Editing a minibinder against a DUF2789 domain-containing protein

The target is a DUF2789 domain-containing protein: MEKSFHRFTDLFAQLGLASDPASIEAFLRNHSPLPDDVRLADAPFWTASQSALLREEIQEDADWAEVVDQLNAALRGPVA

The starting minibinder: EELERLIRRMSEEEAAEFIEHIIEVFREGIERGLSEEDAERFRRFFFRVMRIVRKKFGGREVFLELRREFMELAREYEAR

Structure prediction before any mutation:
């Protein structure tokens, strides 16, 4: 099992976003729901650099797979 | 191809220094008034480098820190 566990704070920091809990909660509230037919990286609220980071780096990196799944779930509403 | 061969010969420390230099060049370009088209090309180059480095060295903390620094700089540029 790998030692590289990433959390929302780590992901938001990589995206250049405020990563405190209140800021993360506000972000999720303000941009939920993301439609099921829109890829995470293609969401309209990312800057060009944020979209590129997700598409080119994060979504191809297994170390980030779990937190990416969590972000997808949080943005798309109740997903069990 | 040429970039991948270059990085393949680098140590982890040399790769970090190379990336630091890339970030410095980006900062200087922003100060001089980088066009959006040139910024996009620079961003694509940066992430191509990061992908090659990740494949060779893994997700080392030093490279995550450098990527965060690049993203903060990119956000400043995009806020102009």
């Amino acid at each position: 099992m790998e030692k590289s566990f990433h959390r929302f704070t780590d992901l938001f920091a990589q995206l250049g976003l405020a990563s405190d809990p209140a800021s993360i909660e506000a972000f999720l509230r303000n941009h939920s729901p993301l439609p099921d037919d829109v890829r995470l990286a293609d969401a309209p609220f990312w800057t060009a650099s944020q979209s590129a980071l997700l598409r080119e780096e994060i979504q191809e990196d297994a170390d980030w797979a779990e937190v990416v799944d969590q972000l997808n779930a949080a943005l798309r509403g109740p997903v069990a | 191809e040429e970039l991948e061969r270059l990085i393949r010969r680098m140590s982890e420390e040399e790769a970090a220094e190379f990336i630091e230099h890339i970030i410095e060049v980006f900062r200087e370009g922003i100060e001089r008034g980088l066009s959006e088209e040139d910024a996009e090309r620079f961003r694509r180059f940066f992430f191509r480098v990061m992908r090659i480095v990740r494949k060779k060295f893994g997700g080392r903390e030093v490279f995550l820190e450098l990527r965060r620094e690049f993203m903060e700089l990119a956000r400043e540029y995009e806020a102009r």

Every structure and binding outcome here is computed, not measured.

The binder's G59, in a loop, has no steady target contact, while its E78 hydrogen-bonds to target T47 and S49. Are G to R at position 59 and E to L at position 78 likely to strengthen binding?

Result: No, predicted binding is far weaker, and the mutant cannot be placed reliably on the target. Leucine's side chain cannot make those hydrogen bonds, a plausible cause, though either edit could be responsible.

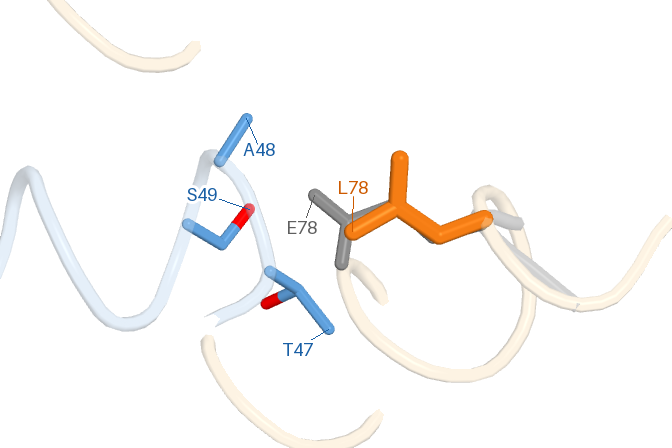
E to L at position 78, overlaid on the earlier pose near target T47, A48 and S49, with the old side chain gray, the new one orange and target residues blue. Throughout, dashed lines are the polar contacts of just the one model drawn; the description keeps to bonds found in a majority of the models.

Consider E to S at position 1, the binder's tip, which makes no lasting contact with the target. Does it raise, lower or preserve binding?

Result: It raises predicted binding greatly, and this mutant becomes the working design. The serine makes no lasting contact either, so the contacts leave the gain unexplained.

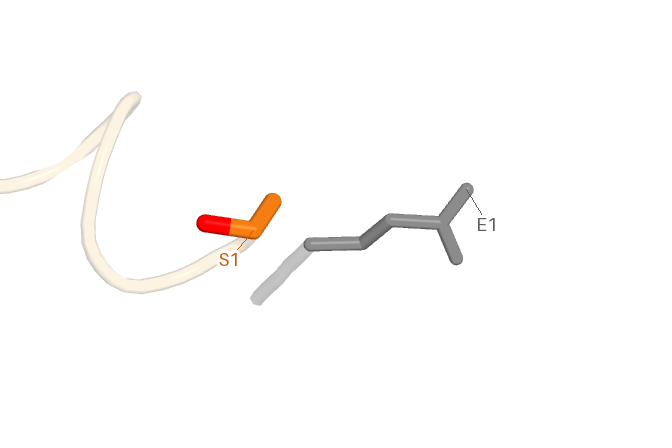
E to S at position 1, with no target residue near enough to draw.

On binder helix 3, R54 forms a salt bridge with target E57 and rests against D61. On helix 4, E72 has no steady partner. With R to K at position 54 and E to Q at position 72, does the mutant bind less or more avidly?

Result: More avidly, by prediction, and both edits are kept. The lysine pairs with target D61 and D63. This shorter positive side chain may suit that acidic patch better, though the edits' effects cannot be separated.

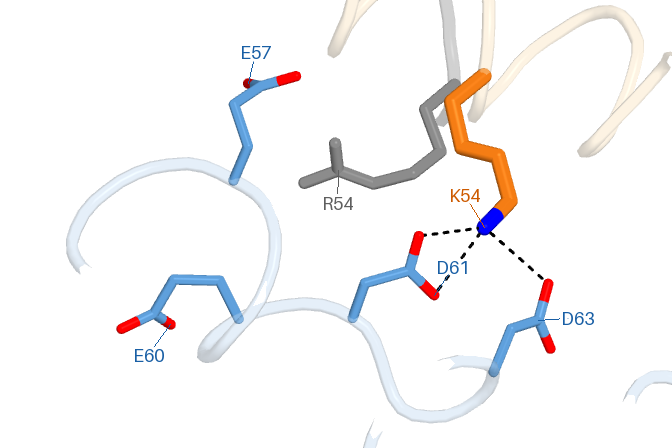
R to K at position 54, with target E57, E60, D61 and D63.

On binder helix 4, R67 hydrogen-bonds to target Q14, lies against L53 and forms a salt bridge with E57. Is R to Q at position 67 likely to strengthen binding?

Result: No, it is predicted to weaken it sharply. Glutamine keeps the Q14 and L53 contacts but has no charge to offer E57. The salt bridges from binder R51 to target E57 and binder K54 to target D63 also vanish, suggesting that the arginine supports a wider charged network.

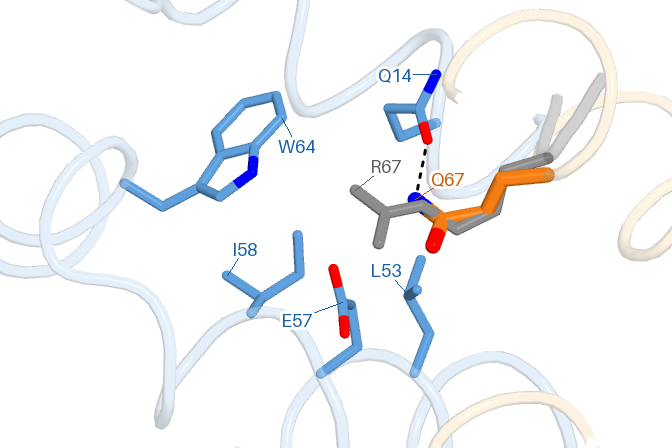
R to Q at position 67, with target Q14, L53 and E57.

Consider R to W at position 68 and E to S at position 78. The arginine touches target A13 and Q14, and the glutamate bonds to T47 and S49. Does binding rise, fall or hold?

Result: Predicted binding falls steeply, with no dependable bound arrangement. Serine may be too short to replace glutamate, or tryptophan too bulky for its site.

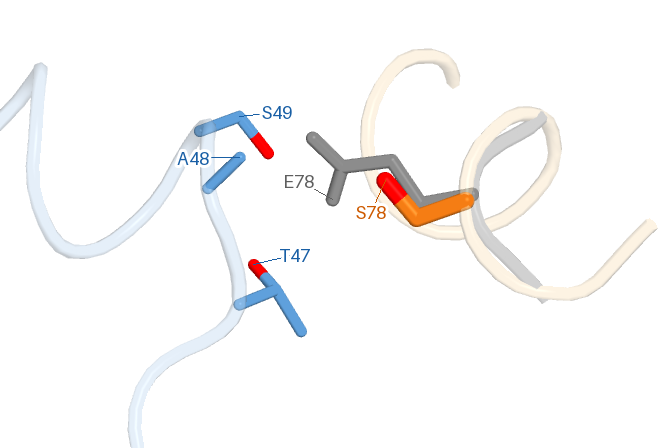
E to S at position 78, overlaid on the earlier pose near target T47, A48 and S49.

Binder R68 rests on target A13 and Q14, while binder R75 bonds to the backbone of target G16 and touches Q50. Do R to K at position 68 and R to G at position 75 make binding less or more avid?

Result: About equally avid, as modelled, so the working design stays. Lysine keeps the A13 and Q14 contacts, and glycine makes no steady ones. Neither arginine appears essential.

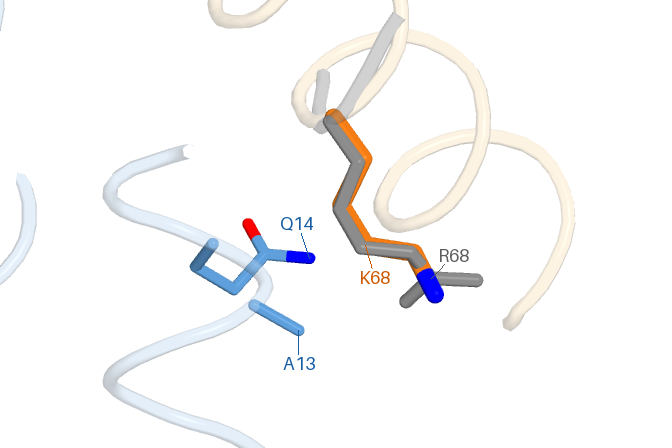
R to K at position 68, with target A13 and Q14.

On binder helix 3, R43 lies against target S49 and A52, and on helix 4, R75 meets target G16 and Q50. Are R to K at position 43 and R to K at position 75 likely to strengthen binding?

Result: No, computed binding is much weaker. Binder K43 hydrogen-bonds to S49 but leaves A52, and K75 only grazes G16. Since glycine was tolerated at 75, suspicion falls on position 43, though these small contact changes hardly explain such a drop.

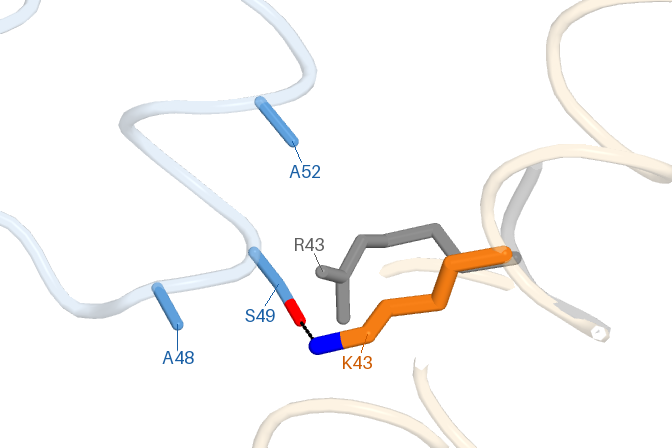
R to K at position 43, with target A48, S49 and A52.

Consider F to I at position 47 and L to E at position 64. The phenylalanine sits against target A52, L53, E56 and E57, and the leucine makes a backbone hydrogen bond to target Q14. Is binding raised, lowered or preserved?

Result: Greatly lowered in the prediction, which yields no convincing complex. Losing the ring may spoil the packing, and a new negative charge may be unwelcome on this acidic target.

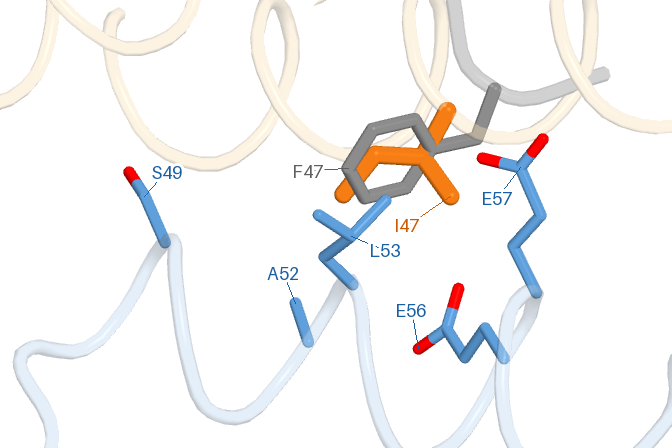
F to I at position 47, with target A52, L53, E56 and E57.

Binder K54 pairs with target D61 and D63, and binder R75 contacts target G16 and Q50. With K to Y at position 54 and R to A at position 75, is binding less or more avid?

Result: Far less avid, by prediction. Tyrosine leans on D61 without forming salt bridges, and alanine scarcely reaches G16. The lost charge at 54 seems the likelier cause, given the earlier tolerance of glycine at 75.

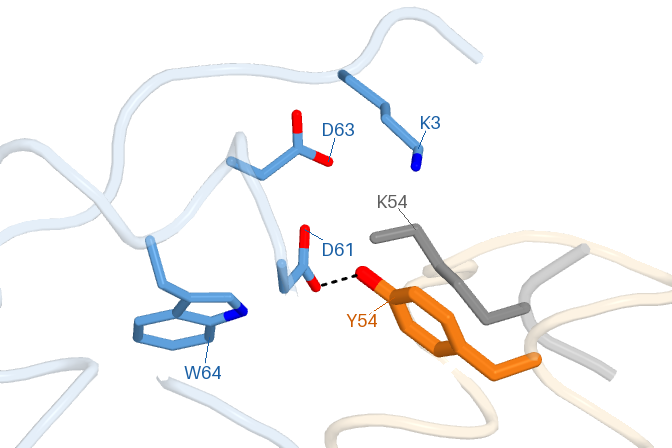
K to Y at position 54, with target K3, D61, D63 and W64.

Binder R67 engages target Q14, L53 and E57, while binder A74 just brushes target S49. Are R to G at position 67 and A to P at position 74 likely to help?

Result: No, modelled binding is far weaker. Glycine retains only a glancing contact with Q14, proline has no steady partner, and binder E78 loses its bond to target T47. Besides removing the arginine's interactions, these edits probably destabilize helix 4, since both new residues are poor helix formers.

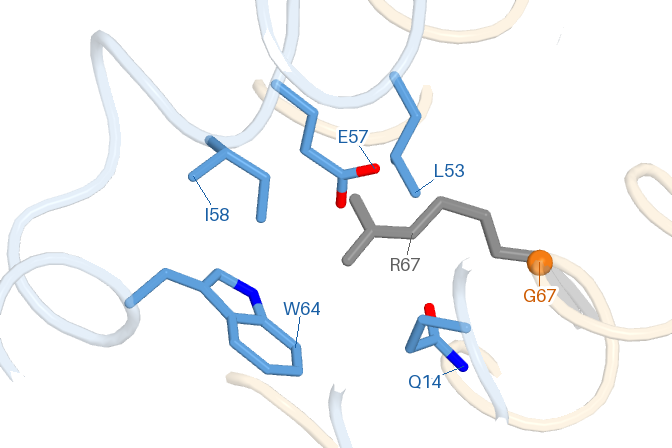
R to G at position 67, with target Q14, L53 and E57.

Consider R to E at position 43 and R to E at position 68. The first arginine touches target S49 and A52, the second A13 and Q14. Does reversing their charges raise, lower or preserve binding?

Result: It lowers predicted binding severely, leaving the binder's placement uncertain. The target's binding face is rich in acidic residues, so repulsion is a reasonable explanation.

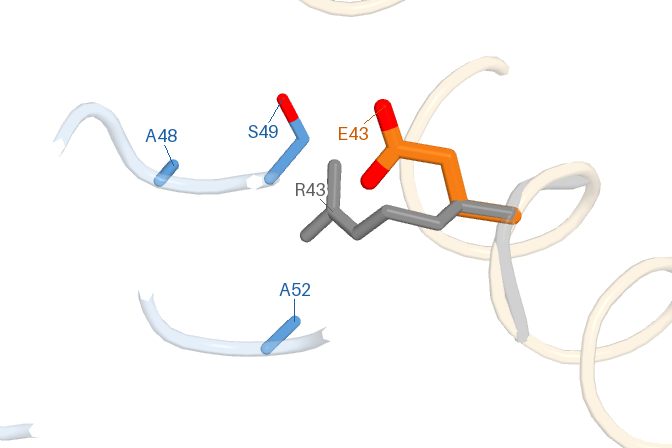
R to E at position 43, overlaid on the earlier pose near target A48, S49 and A52.

Binder F47 covers target A52, L53, E56 and E57, and binder R51 forms a salt bridge with that same E57. Do F to I at position 47 and R to L at position 51 give looser or tighter binding?

Result: Much looser, as computed. Isoleucine reaches only A52, and leucine touches E57 without balancing its charge. Reduced packing and the lost salt bridge could both contribute.

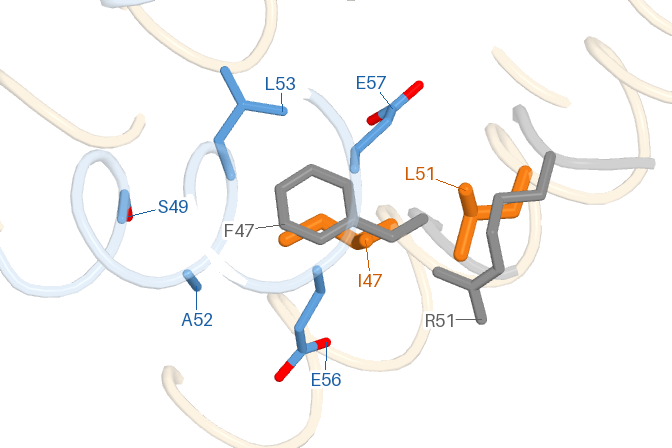
F to I at position 47 and R to L at position 51, with target A52, L53, E56 and E57.

Binder R51 pairs with target E57, and binder E78 bonds to target T47 and S49. Are R to V at position 51 and E to L at position 78 likely to strengthen binding?

Result: No, binding is expected to be far weaker, and no trustworthy complex emerges. Both edits put hydrocarbon opposite polar target groups, probably depriving them of partners.

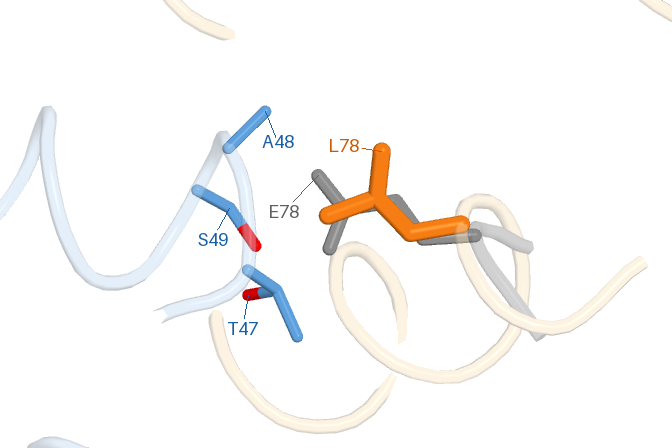
E to L at position 78, overlaid on the earlier pose near target T47, A48 and S49.

Consider E to R at position 78 alone. The glutamate hydrogen-bonds to target T47 and to both the side chain and backbone of S49. Does binding rise, fall or hold?

Result: It falls heavily in the prediction, and the mutant finds no reliable fit. A carboxylate can accept hydrogen bonds from hydroxyls and a backbone NH, whereas arginine's side chain is a donor. A need for an acceptor with enough reach would also fit the leucine and serine mutants.

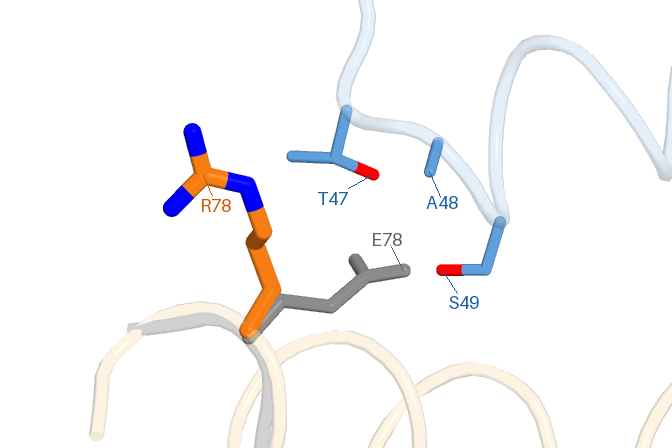
E to R at position 78, overlaid on the earlier pose near target T47, A48 and S49.

Binder K54 pairs with target D61 and D63, and binder L64 has a backbone bond to target Q14. With K to R at position 54 and L to Y at position 64, does the mutant bind less or more avidly than the working design?

Result: Far less avidly, by prediction. Arginine returns to a salt bridge with target E57 and merely rests on D61. Tyrosine keeps the backbone bond and touches target W64. Losing the aspartate salt bridges may be the cost, although neither edit is tested alone.

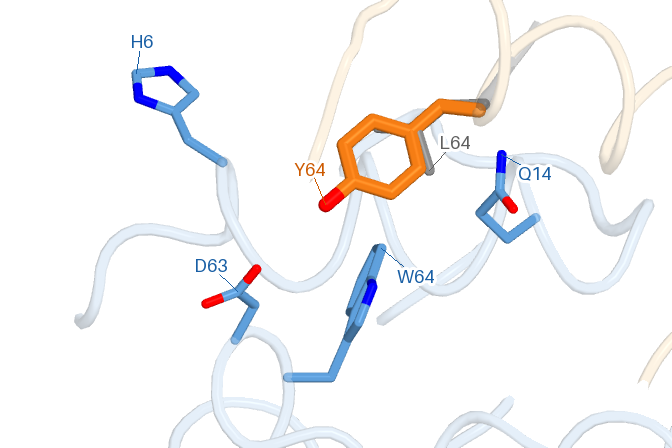
L to Y at position 64, with target H6, Q14, D63 and W64.

Binder L64 has its backbone bond to target Q14, and binder R75 bonds to target G16 and touches Q50. Are L to Y at position 64 and R to M at position 75 likely to strengthen binding?

Result: Yes, predicted binding improves, and both edits join the working design. Tyrosine keeps the backbone bond, nestles against target H6, Q14 and W64, and hydrogen-bonds to W64. Methionine lies against G16 and Q50, and binder G59 gains a backbone bond with target K3. The ring may fill this site better when lysine occupies position 54, but methionine could also account for the gain.

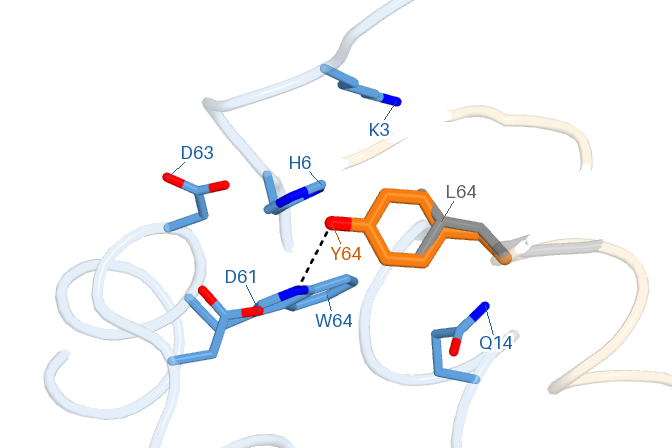
L to Y at position 64, with target K3, H6, Q14 and W64.

Consider F to V at position 47 and K to Y at position 54. The phenylalanine contacts target A52, L53, E56 and E57, and the lysine pairs with D61 and D63. Is binding raised, lowered or preserved?

Result: Modelled binding is sharply lowered. Valine touches only E57, tyrosine just skims it, and binder R51 loses its salt bridge. Poorer packing and lost charge pairing plausibly combine.

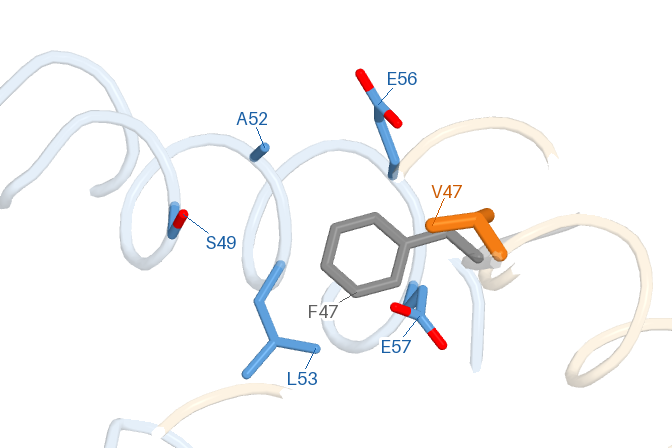
F to V at position 47, with target A52, L53, E56 and E57.

The ring of binder F47 lies across target A52, L53, E56 and E57. Does F to W at position 47 make binding less or more avid?

Result: Far less avid, according to the prediction. Tryptophan keeps L53 and E57 but loses A52 and E56, and the hydrogen bonds from binder R51 and G59 to the target backbone disappear. The larger ring probably fits poorly, so being aromatic seems not to be enough.

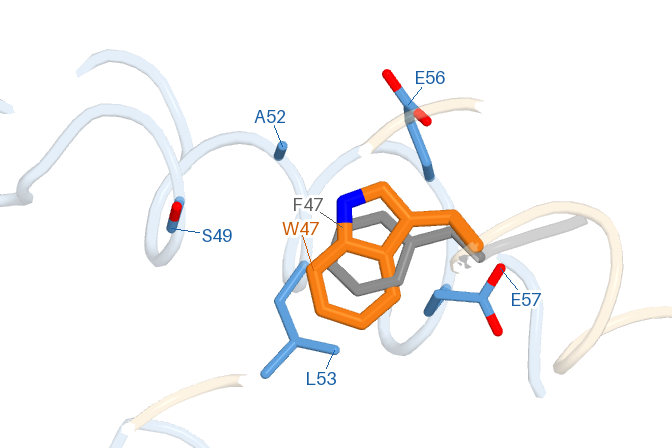
F to W at position 47, with target A52, L53, E56 and E57.

The best design overall carries E to S at position 1, R to K at position 54, L to Y at position 64, E to Q at position 72 and R to M at position 75. It is predicted to bind far better than the start, with a confidently modelled interface.

Its sequence: SELERLIRRMSEEEAAEFIEHIIEVFREGIERGLSEEDAERFRRFFFRVMRIVKKKFGGREVFYELRREFMQLAMEYEAR

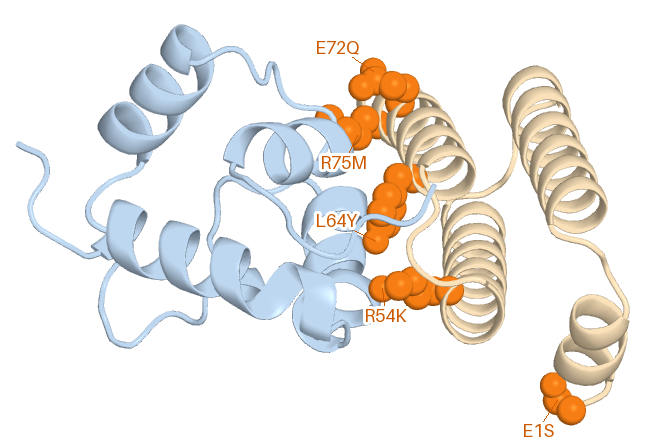
The whole final complex, with the target pale blue, the binder pale orange and side chains that differ from the start as orange spheres.

Against this target, the predictions favor positive side chains facing the acidic surface: binder R51 and R67 at target E57, and binder K54 at target D61 and D63. They also favor phenylalanine at binder position 47, lying over target A52 and L53, and glutamate at 78, accepting hydrogen bonds from target T47 and S49. The evidence is clearest for binder positions 47, 67 and 78, where single edits are very costly.

Tyrosine at binder position 64, beside target H6 and W64, is favored together with methionine at 75 and lysine at 54. Arginine at 43 looks worth keeping, while 68 and 75 allow some variation. Binder M71 sits against target S49, Q50 and L53 but goes untested, and serine at binder position 1 helps for no visible reason. The predictions argue against removing or reversing the charges that form salt bridges, replacing the glutamate at 78, making residue 47 smaller or larger, and combining helix-breaking residues at 67 and 74.